The starting design is a 77-residue minibinder that lays its first helix across the target, a DUF2442 domain-containing protein from Rhodospirillales, and makes further contacts through its third helix and the tail beyond it.

Target sequence: MRTPRIKSVTTLPGFKLRLEWDVGQISVVDIADIIDRYEIFAPIRENPARFDQVTIGEYGYDLHWSDLMEIPCTQLWQRSQVQAAE

Starting design: DDKYFDEKREMAIEDLEGLIDELKDDFDDYKDKGKVEEKIKEFEAVLEQLKQGSRDAYKYYKSIILNKRMDALERAQ

Folding the sequences together gives this model.
Amino acid sequence: MRTPRIKSVTTLPGFKLRLEWDVGQISVVDIADIIDRYEIFAPIRENPARFDQVTIGEYGYDLHWSDLMEIPCTQLWQRSQVQAAE
Amino acid sequence: DDKYFDEKREMAIEDLEGLIDELKDDFDDYKDKGKVEEKIKEFEAVLEQLKQGSRDAYKYYKSIILNKRMDALERAQ
């Protein structure tokens, strides 16, 4: 299983992401646990509207909310595959 | 910032573990298996250094691995 590149991202309520992958697949993934787990995401917990300020990394292999707040695409892809399986 | 390094390192470890697993799982799908083996060895060496807390390994991960992980590998189809 190969992690594709992220082509587009749209945020959804509840710290969810609607992702289009460069292989054509579209996924909705929940990352609330990541947002809650790490101290680096405290600015998003304190002001949830900042969740909407996401950008795709230059090569499509991560998402950024800031220089510190970033998530590599492998975690996002793994979640999309688990949710698709069940 | 130094106070977030452990969290960034943990996320990098998880990403790199996933990349290594992908290369091993898909090994037979690539044209040049020698290049795949070299990439696995490179990633495993960086992973071990990250686990030991290496800041240089983290910089290498960010600048090289995160953005260029698969650039030289072609699938046989």

One end of helix 1, with Y4, E7 and K8, sits against the target's Y38–I40 loop and L68. In the middle, D15 meets target P72 and T74, and at the far end E22 and D26 reach target M1–T3. Helix 3 and the tail lie near target Y59, Y61 and R5.

All structures and outcomes here are computed, with each predicted complex judged at its interface, and none is measured. Every round makes substitutions in the parent, the best binder so far.

## Round 1: position 7

E to R at position 7 gives a large predicted loss. The binder's E7 hydrogen-bonds to the backbone of target E39 and I40, whereas the R7 variant has no reliable pose. Although arginine removes a like-charge pairing with target E39, it probably cannot replace a carboxylate that accepts bonds from backbone NH groups.

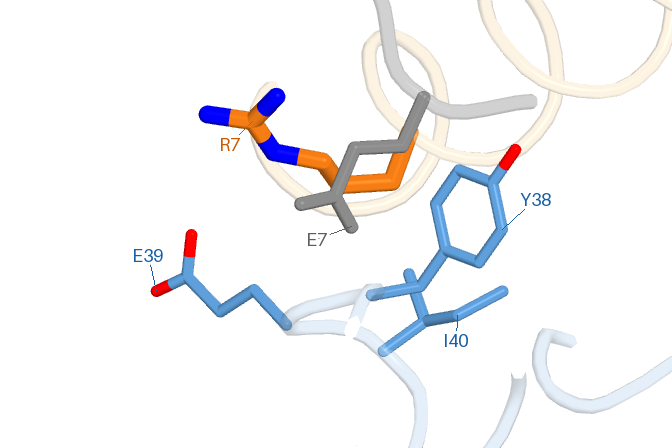
E to R at position 7 beside target Y38, E39 and I40, with the old side chain gray, the new one orange and target residues blue. Dashes in these pictures mark polar contacts in a single prediction; the discussion ignores those that don't recur across predictions.

## Round 2: position 18

G to A at position 18 comes out ahead in the prediction. Glycine only grazes target Q78, while alanine rests against target T74. The methyl group plausibly fills a small gap and steadies the helix. This variant becomes the parent.

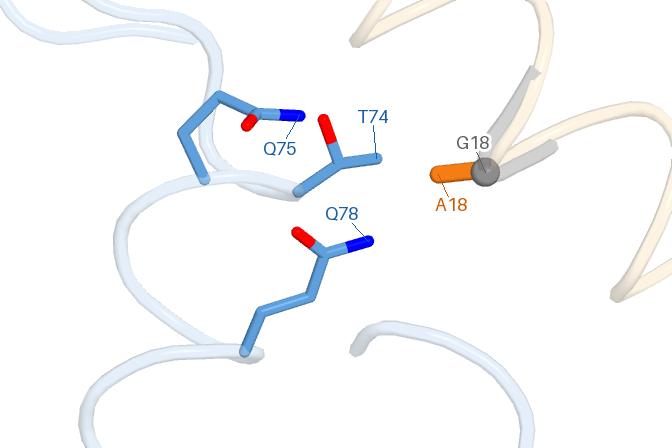
G to A at position 18, with target T74, Q75 and Q78.

## Round 3: position 69

R to F at position 69 ranks worse. Arginine lies against target Y61, but phenylalanine does not take over that contact and merely brushes target R5. The binder's D71 also loses its hydrogen bond to Y61.

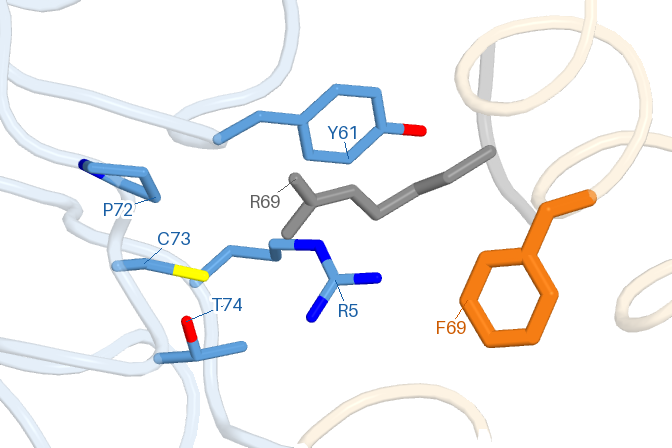
R to F at position 69, with target R5, Y61 and T74.

## Round 4: positions 8 and 22

K to M at position 8 with E to V at position 22 is predicted to diminish binding sharply. No dependable pose emerges. In the parent, K8 hydrogen-bonds to the backbone of target L68 and E22 to target T3. Neither new side chain can make such bonds, so either could be responsible.

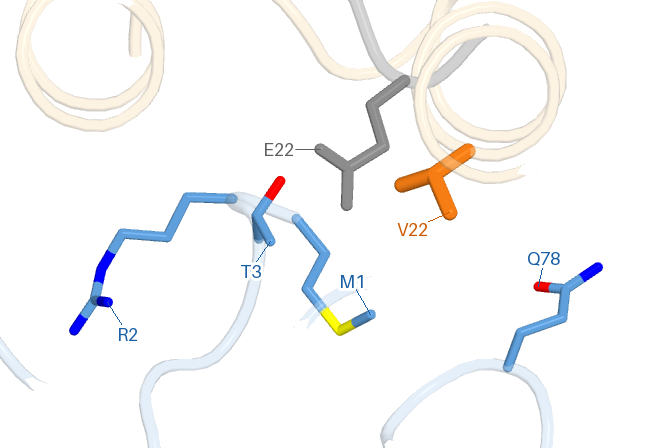
E to V at position 22, with target M1, R2 and T3.

## Round 5: positions 7 and 69

E to M at position 7 plus R to L at position 69 falls far behind in the prediction, with no trustworthy placement. Losing the carboxylate at the target's E39–I40 backbone would fit round 1, but the second substitution may contribute.

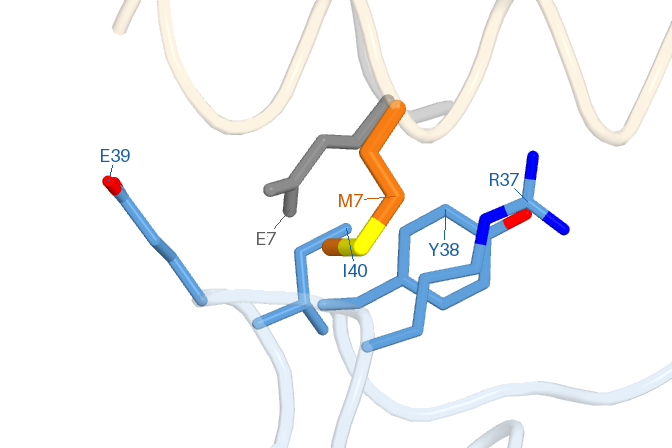
E to M at position 7, laid onto the parent's pose, with target Y38, E39 and I40.

## Round 6: position 7

E to Y at position 7 is a predicted loss. The ring contacts target Y38, I40 and F41, and the tyrosine hydrogen-bonds to the backbone of target E70. However, the pose shifts, and the original backbone bonds from E7 and K8 disappear. The new packing apparently cannot make up for them.

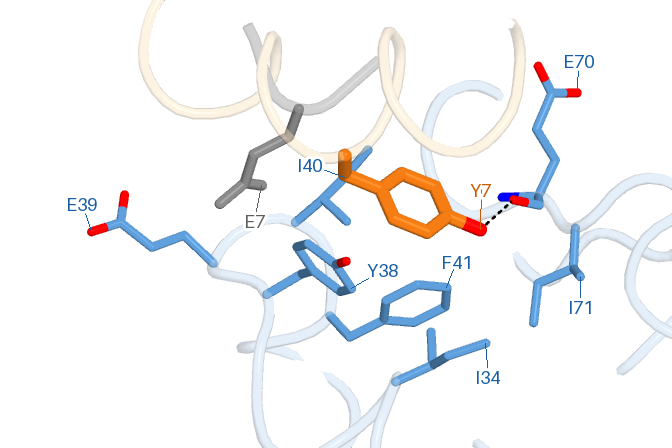
Tyrosine replacing E7, with target Y38, I40, F41 and E70.

## Round 7: positions 15 and 66

D to E at position 15 with L to I at position 66 is predicted to destabilize the complex considerably. E15 keeps the hydrogen bond to target T74, but I66 gives up leucine's contact with target D62. The bonds from binder K8 to target L68 and binder D71 to target Y61 also go. The two effects cannot be separated.

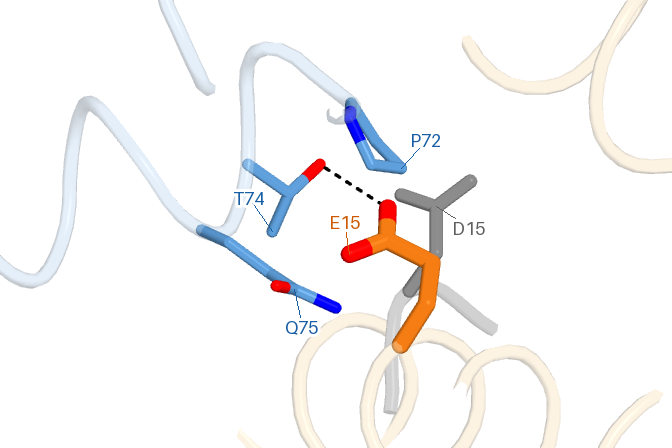
D to E at position 15, with target P72, T74 and Q75.

## Round 8: positions 10 and 69

E to G at position 10 and R to Q at position 69 together bring a large predicted gain. Neither new residue touches the target consistently, so the salt bridge to target R37 and arginine's contact with target Y61 are gone. Instead, binder D15 packs against and hydrogen-bonds to Y61, and the backbone of binder I65 bonds to target Y59. The benefit may come from this reseating, though neither substitution can be credited alone. Both carry forward in the new parent.

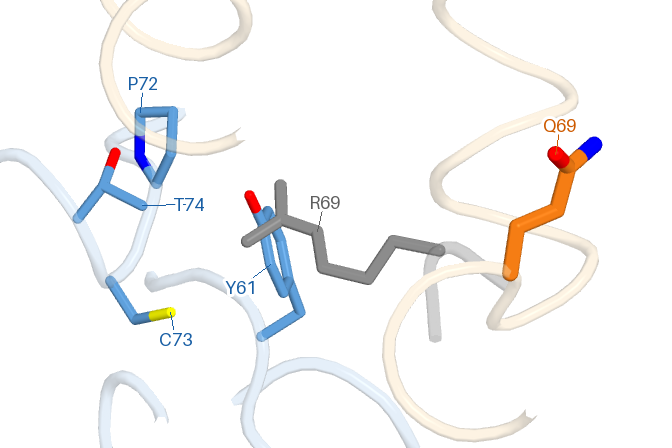
R to Q at position 69, with target Y61, P72 and T74.

## Round 9: position 65

I to Y at position 65 ranks worse. Tyrosine still lies against target Y61 and adds a hydrogen bond to target E58, but the backbone bond to target Y59 is lost. Binder D15 also leaves Y61, suggesting that the larger ring disturbs this cluster.

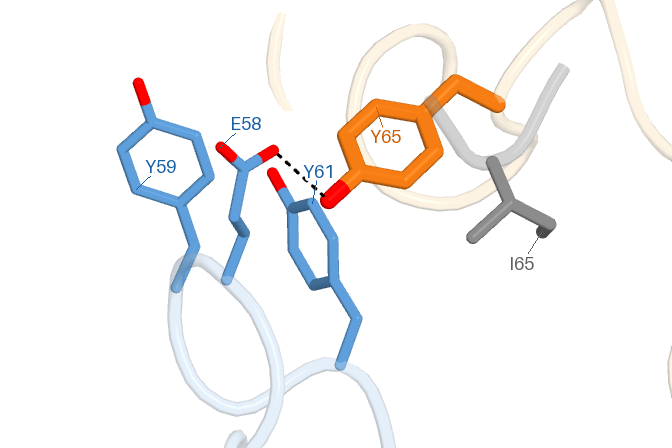
I to Y at position 65, with target E58, Y59 and Y61.

## Round 10: position 75

R to S at position 75 is predicted to diminish binding greatly. Arginine reaches target R2, while serine makes no lasting contact. Binder D71 loses its salt bridge to target R5, and binder I65 and K68 release target Y59. The long side chain may help position the whole tail.

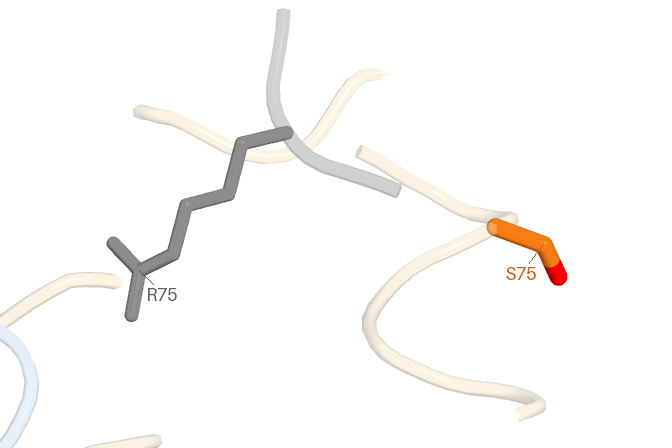
R to S at position 75, with the old binder laid onto the new pose and no target residue near enough to draw.

## Round 11: position 70

M to A at position 70 ranks far worse. Methionine only skims target R5, and alanine has no stable contact. Binder I65 loses its bond to target Y59, but the contacts do little to explain so large a drop.

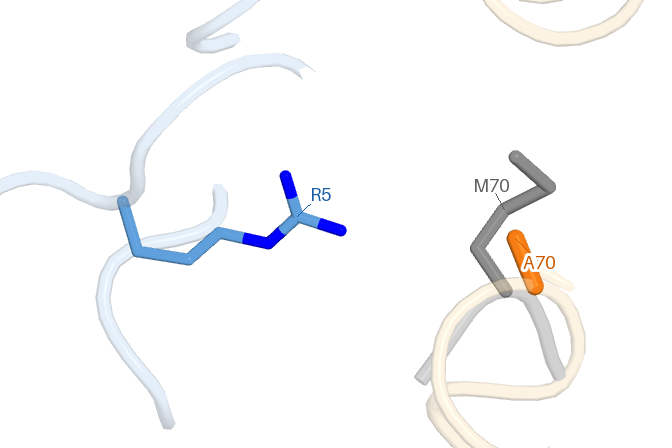
M to A at position 70, with target R5.

## Round 12: position 19

L to F at position 19 produces a large predicted loss. Leucine lightly touches target Y61 and T74. Phenylalanine settles against T74, but binder D15 loses Y61 and binder I65 loses its bond to target Y59. The extra bulk probably unsettles these neighbors.

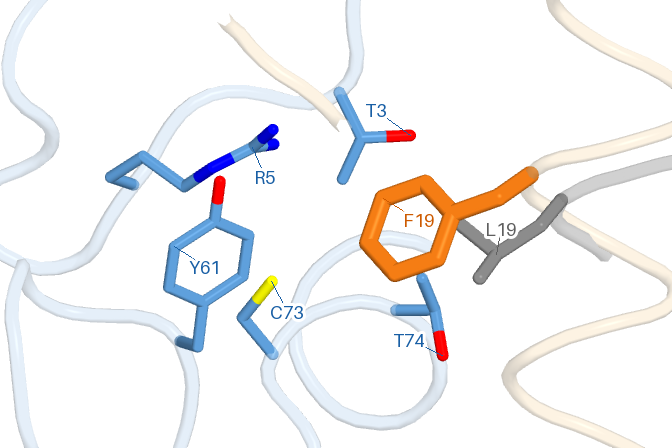
L to F at position 19, with target R5, Y61 and T74.

## Round 13: position 18

A to S at position 18 lands far behind in the prediction. Serine keeps the contact with target T74 and adds a hydrogen bond to target Q78. Meanwhile, binder E22 loses a bond to target T3, and binder I65 its bond to target Y59. The hydroxyl seems to gain a partner at the expense of the wider fit.

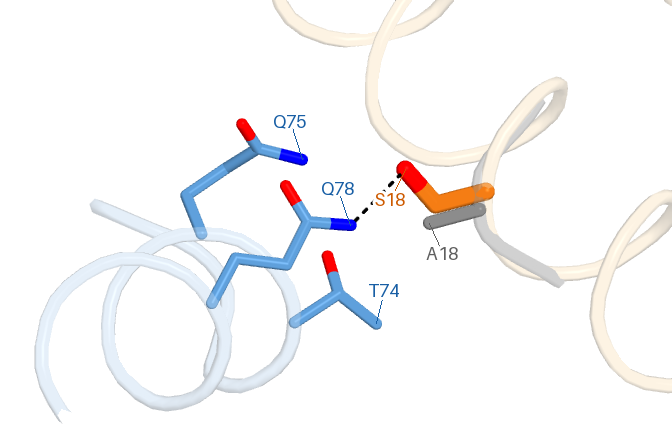
A to S at position 18, with target T74, Q75 and Q78.

## Round 14: positions 8 and 11

K to I at position 8 with M to F at position 11 ranks far worse. I8 packs against target I40 and L68 but cannot make lysine's backbone bond. F11 extends methionine's contact with target Y38 to I40 and Q75, while binder I65 loses its bond to target Y59. Added hydrophobic contact does not appear to compensate.

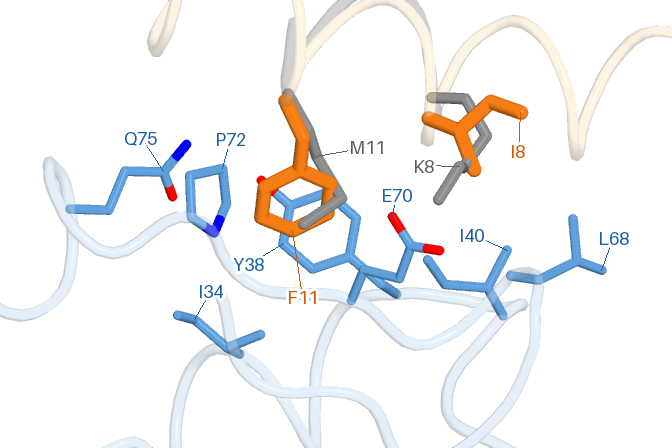
K to I at position 8 and M to F at position 11, with target Y38, I40, L68 and Q75.

## Round 15: positions 7 and 68

E to D at position 7 with K to Y at position 68 is predicted to destabilize the complex. Aspartate preserves the bonds to the target's E39–I40 backbone, but Y68 abandons lysine's contact with target Y59. Binder K8 loses its bond to target L68, and binder D71 its salt bridge to target R2. Either substitution could be the cause.

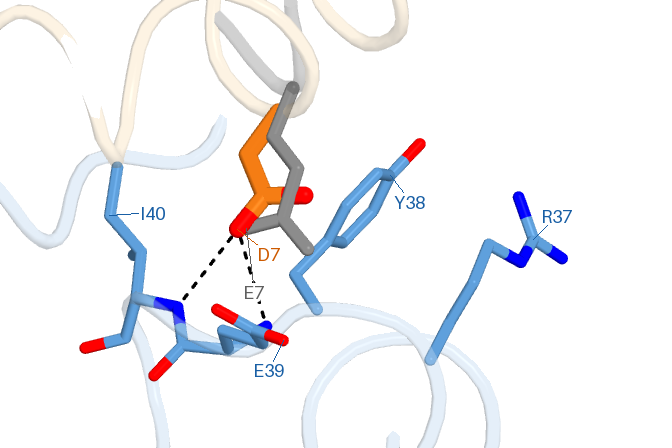
E to D at position 7, with target Y38, E39 and I40.

## Round 16: positions 11 and 65

M to F at position 11 plus I to V at position 65 is a large predicted loss. F11 again reaches target I40 and Q75, but the shorter V65 holds neither target Y59 nor Y61, and binder D15 also lets go of Y61. F11 has not been tried alone, so its share is uncertain.

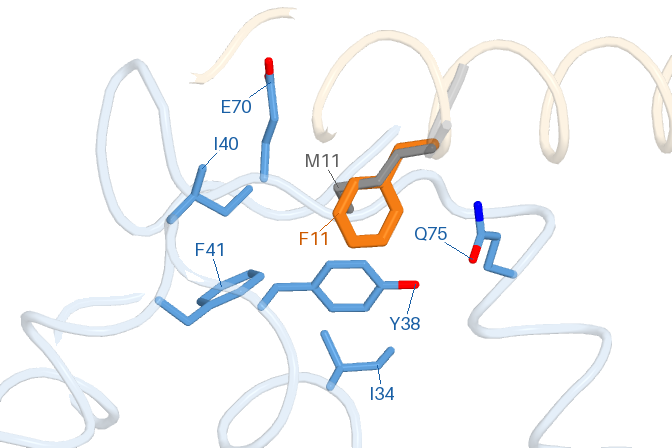
M to F at position 11, with target Y38, I40 and Q75.

## Round 17: position 22

E to L at position 22 comes out far behind in the prediction and leaves no credible pose. Glutamate hydrogen-bonds to both the side chain and backbone of target T3, which leucine's side chain cannot do. Together with round 4, this suggests a polar anchor.

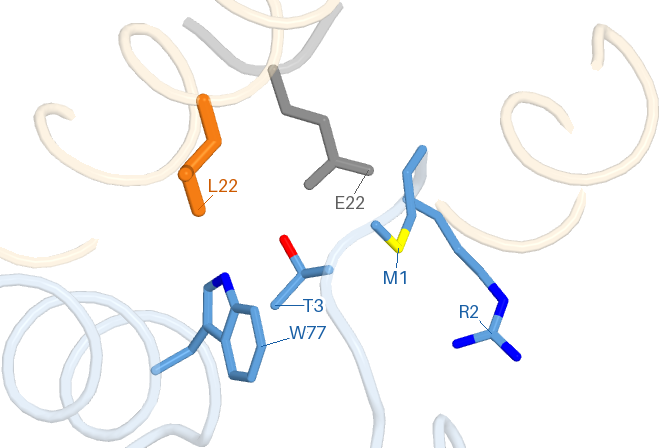
E to L at position 22, with target M1, R2 and T3.

## Round 18: positions 19 and 66

L to F at position 19 with L to M at position 66 ranks far worse. Both new residues contact target Y61, but binder D15 no longer packs there and binder I65 loses its bond to target Y59. As in round 12, F19 may crowd the site.

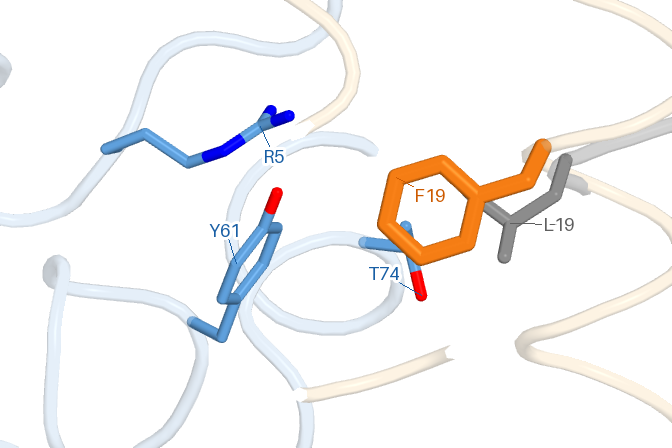
L to F at position 19, with target R5, Y61 and T74.

## The final design

The best design is the parent from round 8, carrying G to A at position 18, E to G at position 10 and R to Q at position 69. It ranks far better than the start, and its interface is predicted with confidence.

Final sequence: DDKYFDEKRGMAIEDLEALIDELKDDFDDYKDKGKVEEKIKEFEAVLEQLKQGSRDAYKYYKSIILNKQMDALERAQ

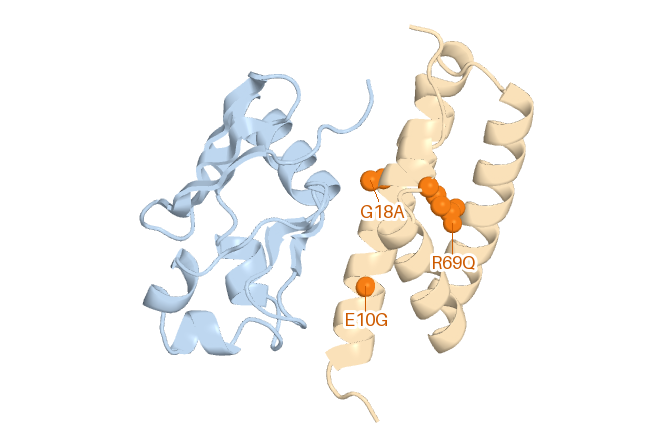
The final complex, with the target pale blue, the binder pale orange and side chains that differ from the start as orange spheres.

The predictions favor a helix held by carboxylates: binder E7 at the target's E39–I40 backbone, E22 at target T3, and D15 between target Y61 and T74. Binder Y4, K8 and M11 cover the patch around target Y38, I40 and L68. Position 18 does best with a small nonpolar alanine, and position 19 with leucine rather than a ring.

Further along the binder, the predictions favor I65 against target Y59 and Y61, D71 paired with target R2 and R5, and long side chains at positions 70 and 75. They disfavor hydrophobic replacements for the acidic anchors, and extra bulk or new hydrogen bonds that cost the existing contacts with target Y59 and Y61.